# Nanobody mutations against a bacterial kinase

The target was 4-(cytidine 5'-diphospho)-2-C-methyl-D-erythritol kinase from Bacilli, possibly just one domain of it. The site comprised helices and adjoining loops, with hydrophobic residues flanked by lysines and glutamates.

Target sequence: LELTELAEDRIEILSHNRYVPDDQRNLAYQAAKLLKEKFNVKKGVSITIEKTIPVAAGLAGGSSDAAATLRGLNKLWNLGLTIDELAELGAEIGSDVSFCVYVGT

Starting nanobody: QVQLVESGGGLVQPGGSLRLSCAASGSTDGIRVMGWYRQAPGEQRESVASMIGEGNIDYADSVKGRFTISRDNAKNTVALQMNSLKPEDTAVYYCHARRLLGTDYYDYWGQGTQVTVSS

Computed backbone of the complex, before any changes:
């Protein structure tokens, strides 16, 4: 999973193998939206998911993608969140996301 | 409860400079965002500059290169250095802080300080 900062205030989801729908059911999208809202971040992000999975790839394994997004944006945007704080935020998305924050990768 | 106290506003000629300062007091643990907004008569309040987390800085396009936001060592004080001021910068400037407690956030505002740029 790759994160690229955008100057524009938007969130996009990309997969170089298959098109991944850019909608709010994508958990990686939800993770980026959550952090932008909580911290009033005006910059955007392009999220690239590198999996050879069908059109619904963002939903398959989505909790792991969301957790990776939270950890990655914490670093990219220099938010200074601890692992416990990231896991707490992840729980708003889903209990599996919170678990994935602790186990990493 | 967080209290924000602004200082440094005033009247200045075009091309001049002012430095605004804002000190936060009270329950300041969990403040993750500090910054400045402004509102001119008849207009909506707009973001001018913000400092997020450990140093993520954002500026409105209209002030980039002229304004600089900074934080004092205490982390509860934020300043806005305003150079090359224009009449369009005339507004009430508000200090803003966002406090994160758990997953909830709370916004706090100062009373505002008037900045007037006029010849």
């Amino acid at each position: 999973l790759e994160l690229t900062e955008l100057a524009e205030d938007r969130i996009e989801i990309l997969s170089h193998n298959r098109y991944v729908p850019d909608d709010q059911r994508n958990l990686a999208y939800q993770a980026a939206k959550l952090l932008k809202e909580k911290f009033n971040v005006k910059k955007g992000v392009s999220i690239t998911i590198e999996k050879t999975i069908p059109v619904a790839a963002g939903l398959a394994g989505g909790s792991s993608d969301a957790a990776a997004t939270l950890r990655g944006l914490n670093k990219l945007w220099n938010l200074g969140l601890t692992i416990d704080e990231l896991a707490e935020l992840g729980a708003e998305i889903g209990s599996d996301v919170s678990f994935c924050v602790y186990v990493g990768t | 409860q967080v209290q924000l106290v602004e200082s440094g506003g005033g009247l200045v000629q075009p091309g001049g400079s002012l430095r605004l300062s804002c000190a936060a007091s009270g329950s300041t643990d969990g403040i993750r965002v500090m910054g400045w907004y402004r509102q001119a008569p008849g207009e909506q309040r707009e973001s001018v500059a913000s400092m997020i987390g450990e140093g993520n800085i954002d500026y409105a396009d209209s002030v980039k290169g002229r304004f600089t936001i900074s934080r004092d060592n205490a982390k509860n004080t934020v300043a806005l250095q305003m150079n090359s001021l224009k009449p369009e910068d005339t507004a009430v400037y508000y200090c803003h802080a966002r406090r994160l407690l758990g997953t909830d956030y709370y916004d706090y505002w100062g009373q505002g300080t008037q900045v007037t740029v006029s010849s």

All structures and binding effects described here were inferred by computation, and none was observed experimentally. Numbering is sequential along each chain and follows no antibody scheme. Every mutation was made in the nanobody, on the best design so far, called the parent sequence.

1. G102R was predicted to bind about as well as the parent sequence. In CDR3, glycine had only grazed target E88, whereas arginine lay against it and formed a salt bridge. The cost of desolvating and ordering a long side chain may have offset the attraction.

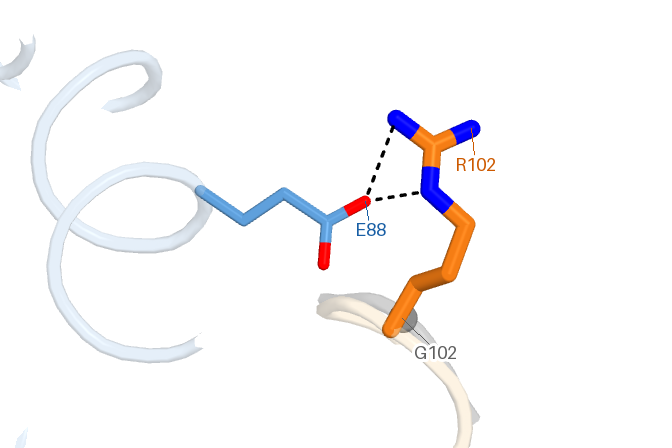
G102R beside target E88, with the old side chain gray, the new one orange and target residues blue. Only one of the repeated predictions is pictured each time, with dashes for its possible hydrogen bonds; some don't hold up in repeat predictions, and the text doesn't count them.

2. Taken alone, R98G was modelled as binding far less tightly than the parent sequence. This CDR3 arginine had hydrogen-bonded to the backbone of target E37 and K38, and the mutant could not be placed reliably. Glycine has no side chain to reach those carbonyls, so an anchor was probably lost.

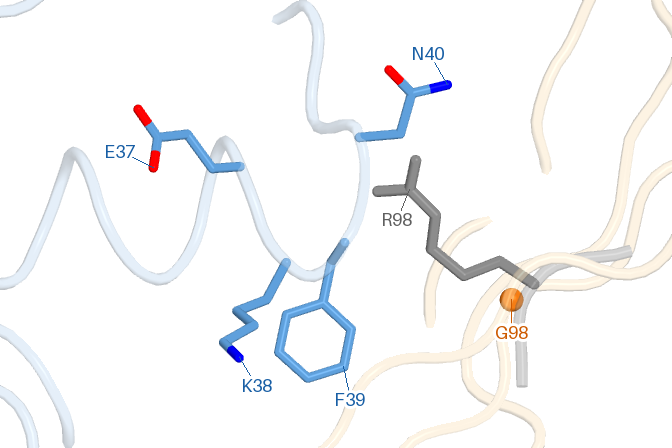
R98G with target E37, K38, F39 and N40.

3. With the parent sequence as the baseline, N56I, T103M and Y105H sharply lowered predicted affinity. N56 in CDR2 had hydrogen-bonded to the backbone of target W77; in CDR3, T103 had bonded to target E92 and Y105 had rested on target K38. No dependable pose emerged. Losing two polar side chains was a plausible cause, though no mutation was isolated.

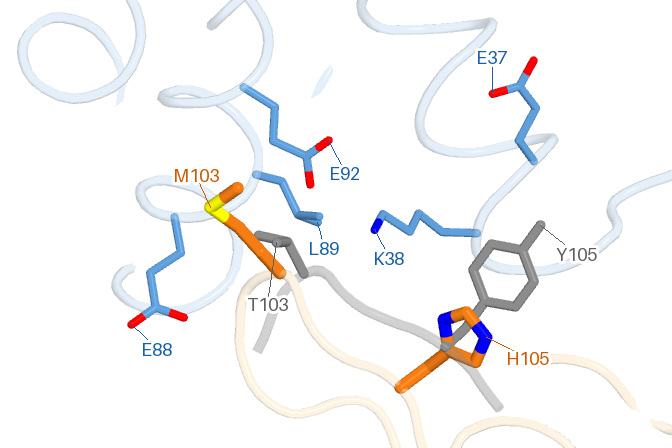
T103M and Y105H with target K38, E88, L89 and E92.

4. The R32S, I52Y and I57V mutant was predicted to be a weaker binder than the parent sequence. In CDR1, serine kept contact with target F39 but lost the salt bridge to target E85. In CDR2, Y52 gave up target F39 while gaining L79 and a hydrogen bond to K43, which the V57 backbone also bonded. Despite new polar contacts from binder D58, the losses, including CDR3 contacts with target K38 and L89, apparently weighed more.

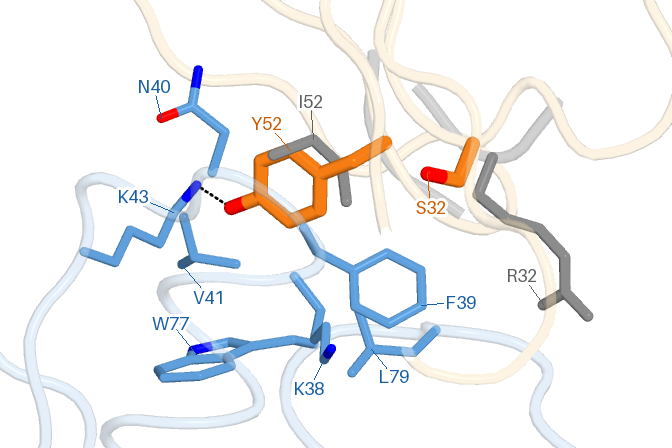
I52Y and R32S with target F39, V41, K43 and L79.

5. On its own, D58E was expected to tighten binding. The CDR2 aspartate had touched only target K42. Glutamate, one methylene longer, lay along target V41, K42 and K43 and hydrogen-bonded to the backbone of both lysines. That reach seemingly outweighed the loss of the bond from binder R98 to target K38. This mutant became the parent sequence.

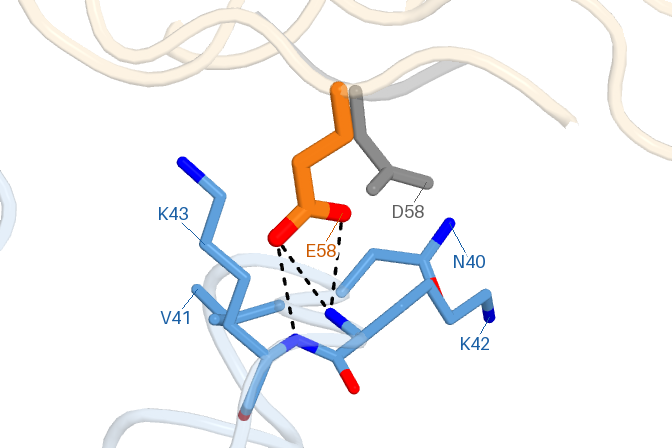
D58E with target V41, K42 and K43.

6. Relative to the new parent sequence, R32G, E58Y and R98H greatly reduced computed affinity. They replaced the side chains that had bonded to target E85, the K42–K43 backbone and the E37 backbone, respectively. The complex could not be modelled with confidence, and any of the three could have contributed.

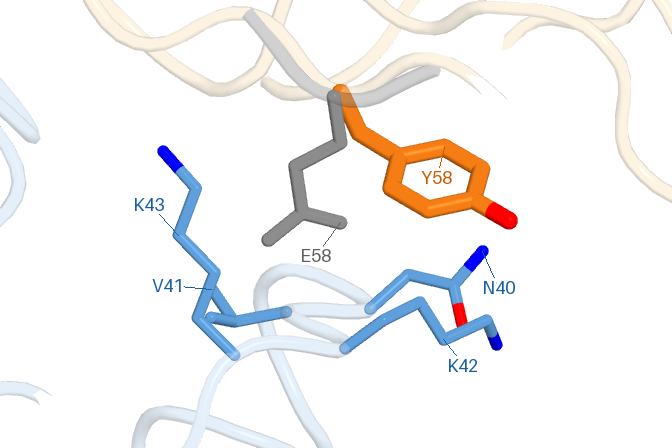
E58Y, laid onto the earlier design's pose, with target V41, K42 and K43.

7. Versus the parent sequence, E54R was predicted to be about an equally good binder. This CDR2 position kept its backbone-to-backbone hydrogen bond with target N78 and its contact with target G80, while shedding other N78 contacts. Reliance on the main chain may explain why a charge reversal was tolerated.

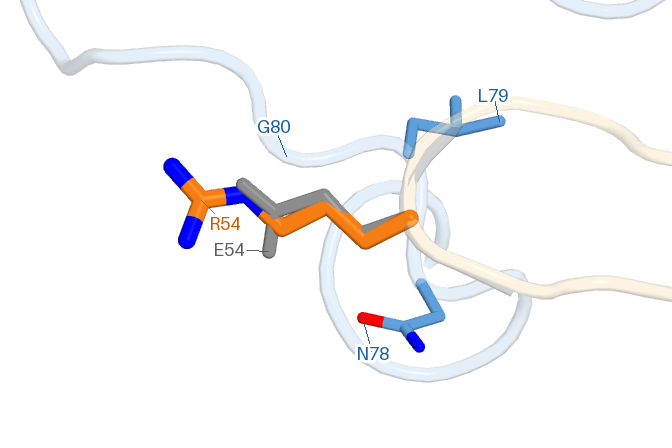
E54R with target N78, L79 and G80.

8. Together, E58D, R98F and Y105F were modelled as binding far less tightly than the parent sequence. E58D undid the earlier gain, F98 could not donate arginine's hydrogen bond to target E37, and F105 lacked the hydroxyl of the tyrosine beside target K38. With no trustworthy pose, the first two were only the likelier causes.

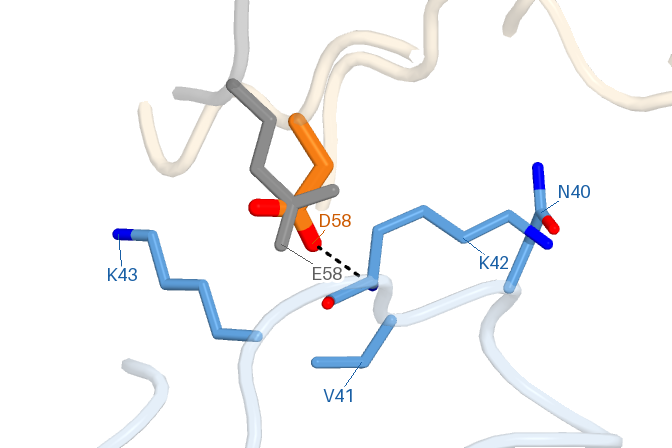
E58D with target V41, K42 and K43.

9. N56I, E58S and G102Y put predicted affinity far below that of the parent sequence. N56 had hydrogen-bonded to target K43 and W77, which an isoleucine side chain cannot do. Serine lacked glutamate's reach, and tyrosine added bulk near target E88. The mutant found no convincing placement, so these explanations remained inferences.

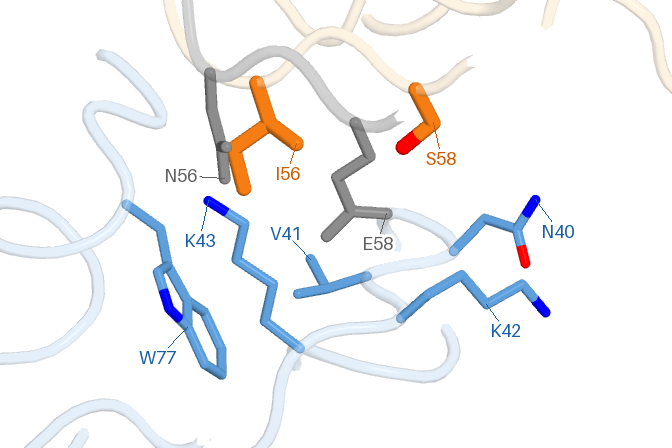
N56I and E58S with target K42, K43 and W77.

10. The R32Q, I57V and D104N mutant was computed to be a weaker binder than the parent sequence. Glutamine still touched target F39 but lost the salt bridge to target E85. V57 retained the backbone bond to target K43, and N104 in CDR3 lost only a glancing contact with target K38. The salt bridge seemed the likeliest cause, although mutant 4 also shared I57V.

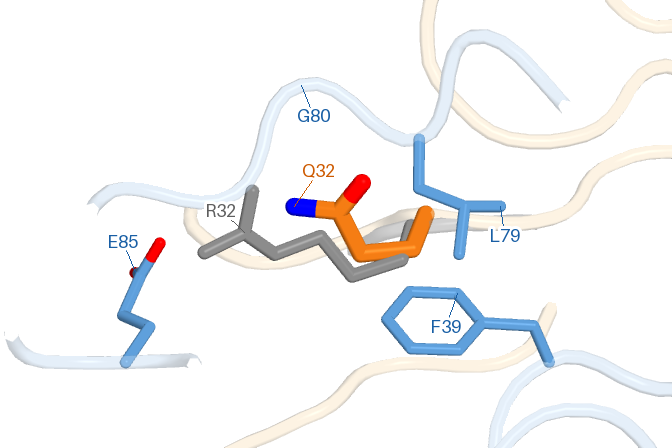
R32Q with target F39 and E85.

11. Taken together, L100S, T103N and Y105R were expected to loosen binding greatly. These CDR3 residues had covered target K38, F39, E88, L89 and E92, and no reliable pose remained. Serine may have left target F39 less covered, while arginine may have repelled target K38.

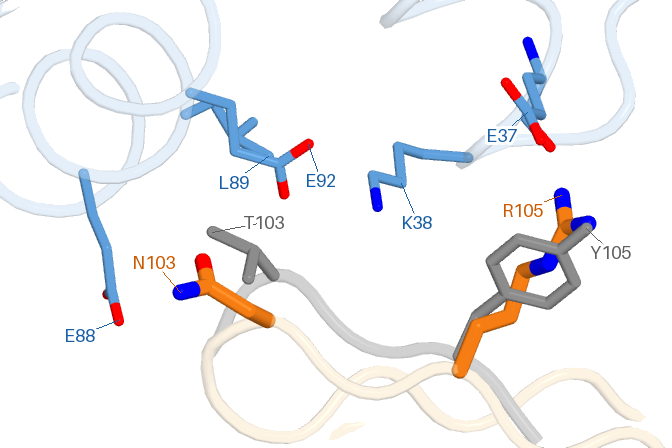
T103N and Y105R, laid onto the earlier design's pose, with target K38, E88, L89 and E92.

12. With the parent sequence as the baseline, E54R, G102R and D104T raised predicted affinity. R54 kept the backbone bond to target N78, R102 formed a salt bridge with target E88, and T104 made no lasting contact. Binder L100 lost contact with target K38. Each arginine had been neutral alone and D104T was never isolated, so none could take the credit. Their combined positive shift in charge may have suited the target's glutamates. All three entered the parent sequence.

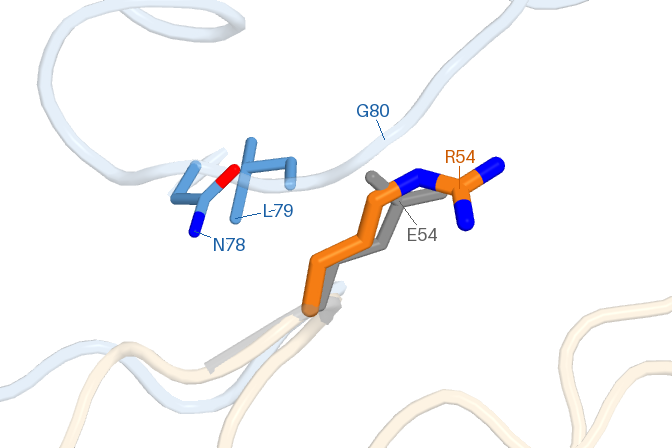
E54R with target N78, L79 and G80.

13. Versus this parent sequence, L101I was predicted to bind about equally well. Neither side chain at this CDR3 position engaged the target consistently, which probably explained the indifference.

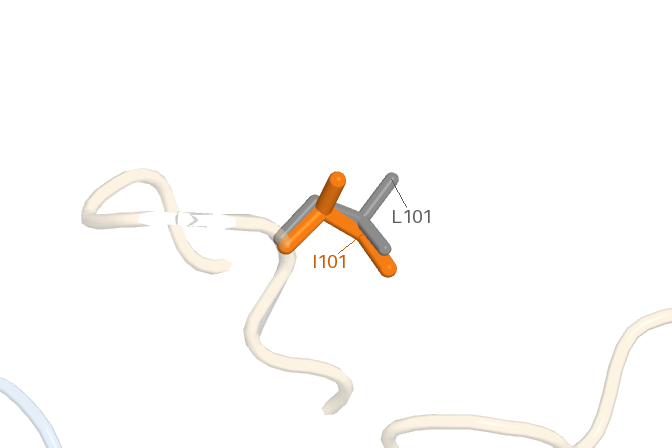
L101I, with no target residue close enough to be drawn.

14. The CDR2 mutant I52L, G53L and N56D was modelled as binding far less tightly than the parent sequence. L52 kept target F39 but lost V41, and L53 made no stable contact. D56 formed a salt bridge with target K43 but lost W77 and approached the like charge of target E5. The backbone bond to target N78 moved from binder R54 to G55, and binder I57 lost its bond to target K43, suggesting a displaced loop.

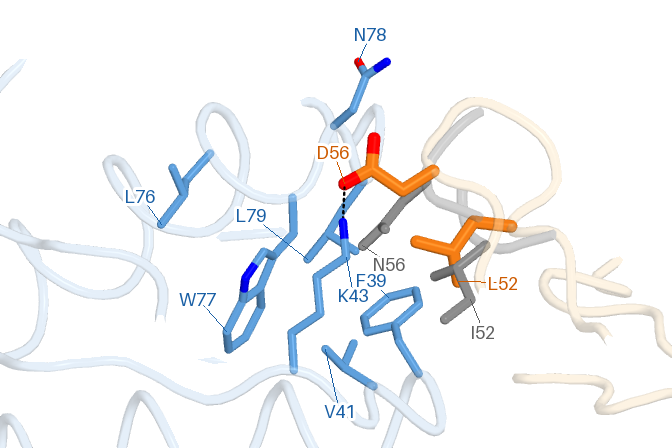
I52L and N56D with target F39, V41, K43 and W77.

15. I52L, R98P and L100R steeply lowered computed affinity against the parent sequence. I52 and L100 had both rested on target F39, and R98 had bonded to the target E37 backbone. No credible pose was found, but proline cannot donate that bond, and arginine may have suited the hydrophobic contact poorly.

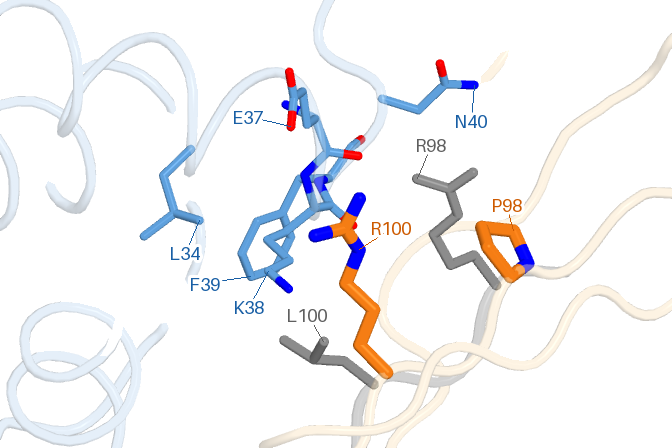
L100R and R98P, laid onto the earlier design's pose, with target E37, K38 and F39.

16. R98M was predicted to be a much weaker binder than the parent sequence. Methionine is long and flexible but cannot replace the hydrogen bond to the target E37 backbone, and the mutant had no well-defined pose. Alongside R98G, this suggested that the guanidinium group mattered more than length alone.

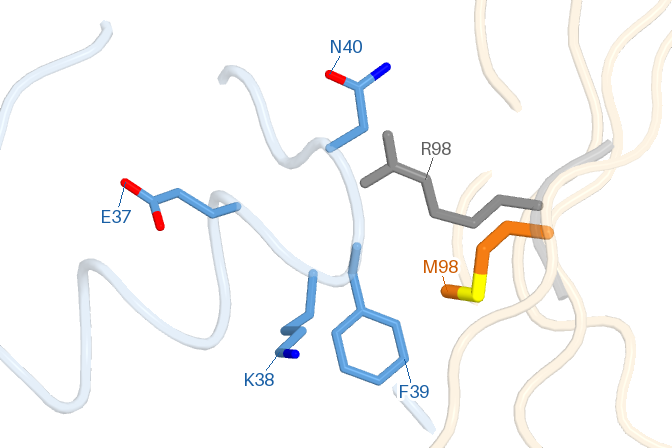
R98M with target E37, K38, F39 and N40.

17. Taken alone, D29S was expected to bind about as tightly as the parent sequence. Neither residue at this CDR1 position held a target contact. Binder L100 regained its contact with target K38 without evident benefit, and the mutation was not kept.

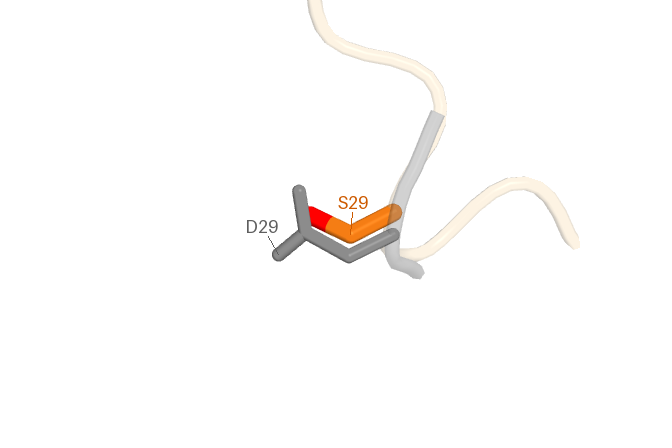
D29S, with no target residue close enough to be drawn.

The best design was mutant 12, carrying E54R, D58E, G102R and D104T. It was predicted to bind far better than the starting nanobody, with moderate confidence in its modelled interface.

Final sequence: QVQLVESGGGLVQPGGSLRLSCAASGSTDGIRVMGWYRQAPGEQRESVASMIGRGNIEYADSVKGRFTISRDNAKNTVALQMNSLKPEDTAVYYCHARRLLRTTYYDYWGQGTQVTVSS

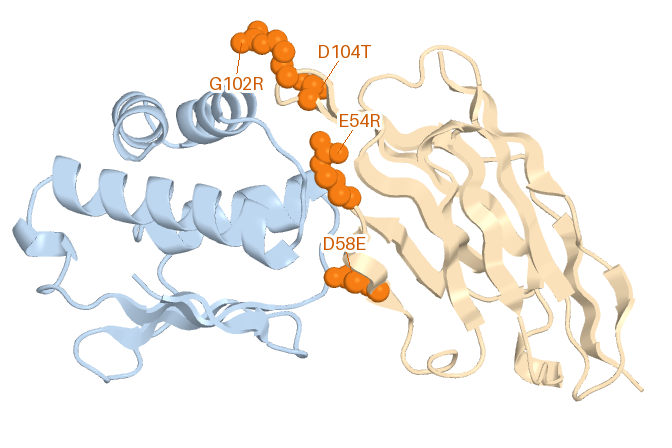
The final complex, with the target pale blue, the nanobody pale orange and side chains that differ from the start as orange spheres.

Overall, the predictions favored a binder that hydrogen-bonded to the target's backbone. The clearest preferences, each isolated by a single mutation, were arginine at 98 for target E37 and glutamate at 58 for target K42 and K43. Combined mutants supported, less directly, keeping R32 for target E85, hydrophobic I52 and L100 around target F39, neutral polar N56 beside target W77, and T103 and Y105 against target E92 and K38. Arginines at 54 and 102 were favored in combination with T104, while positions 29 and 101 tolerated the changes tried. The predictions argued against replacing R98, shortening E58, giving up the R32 salt bridge, or adding bulk at 53 together with negative charge at 56.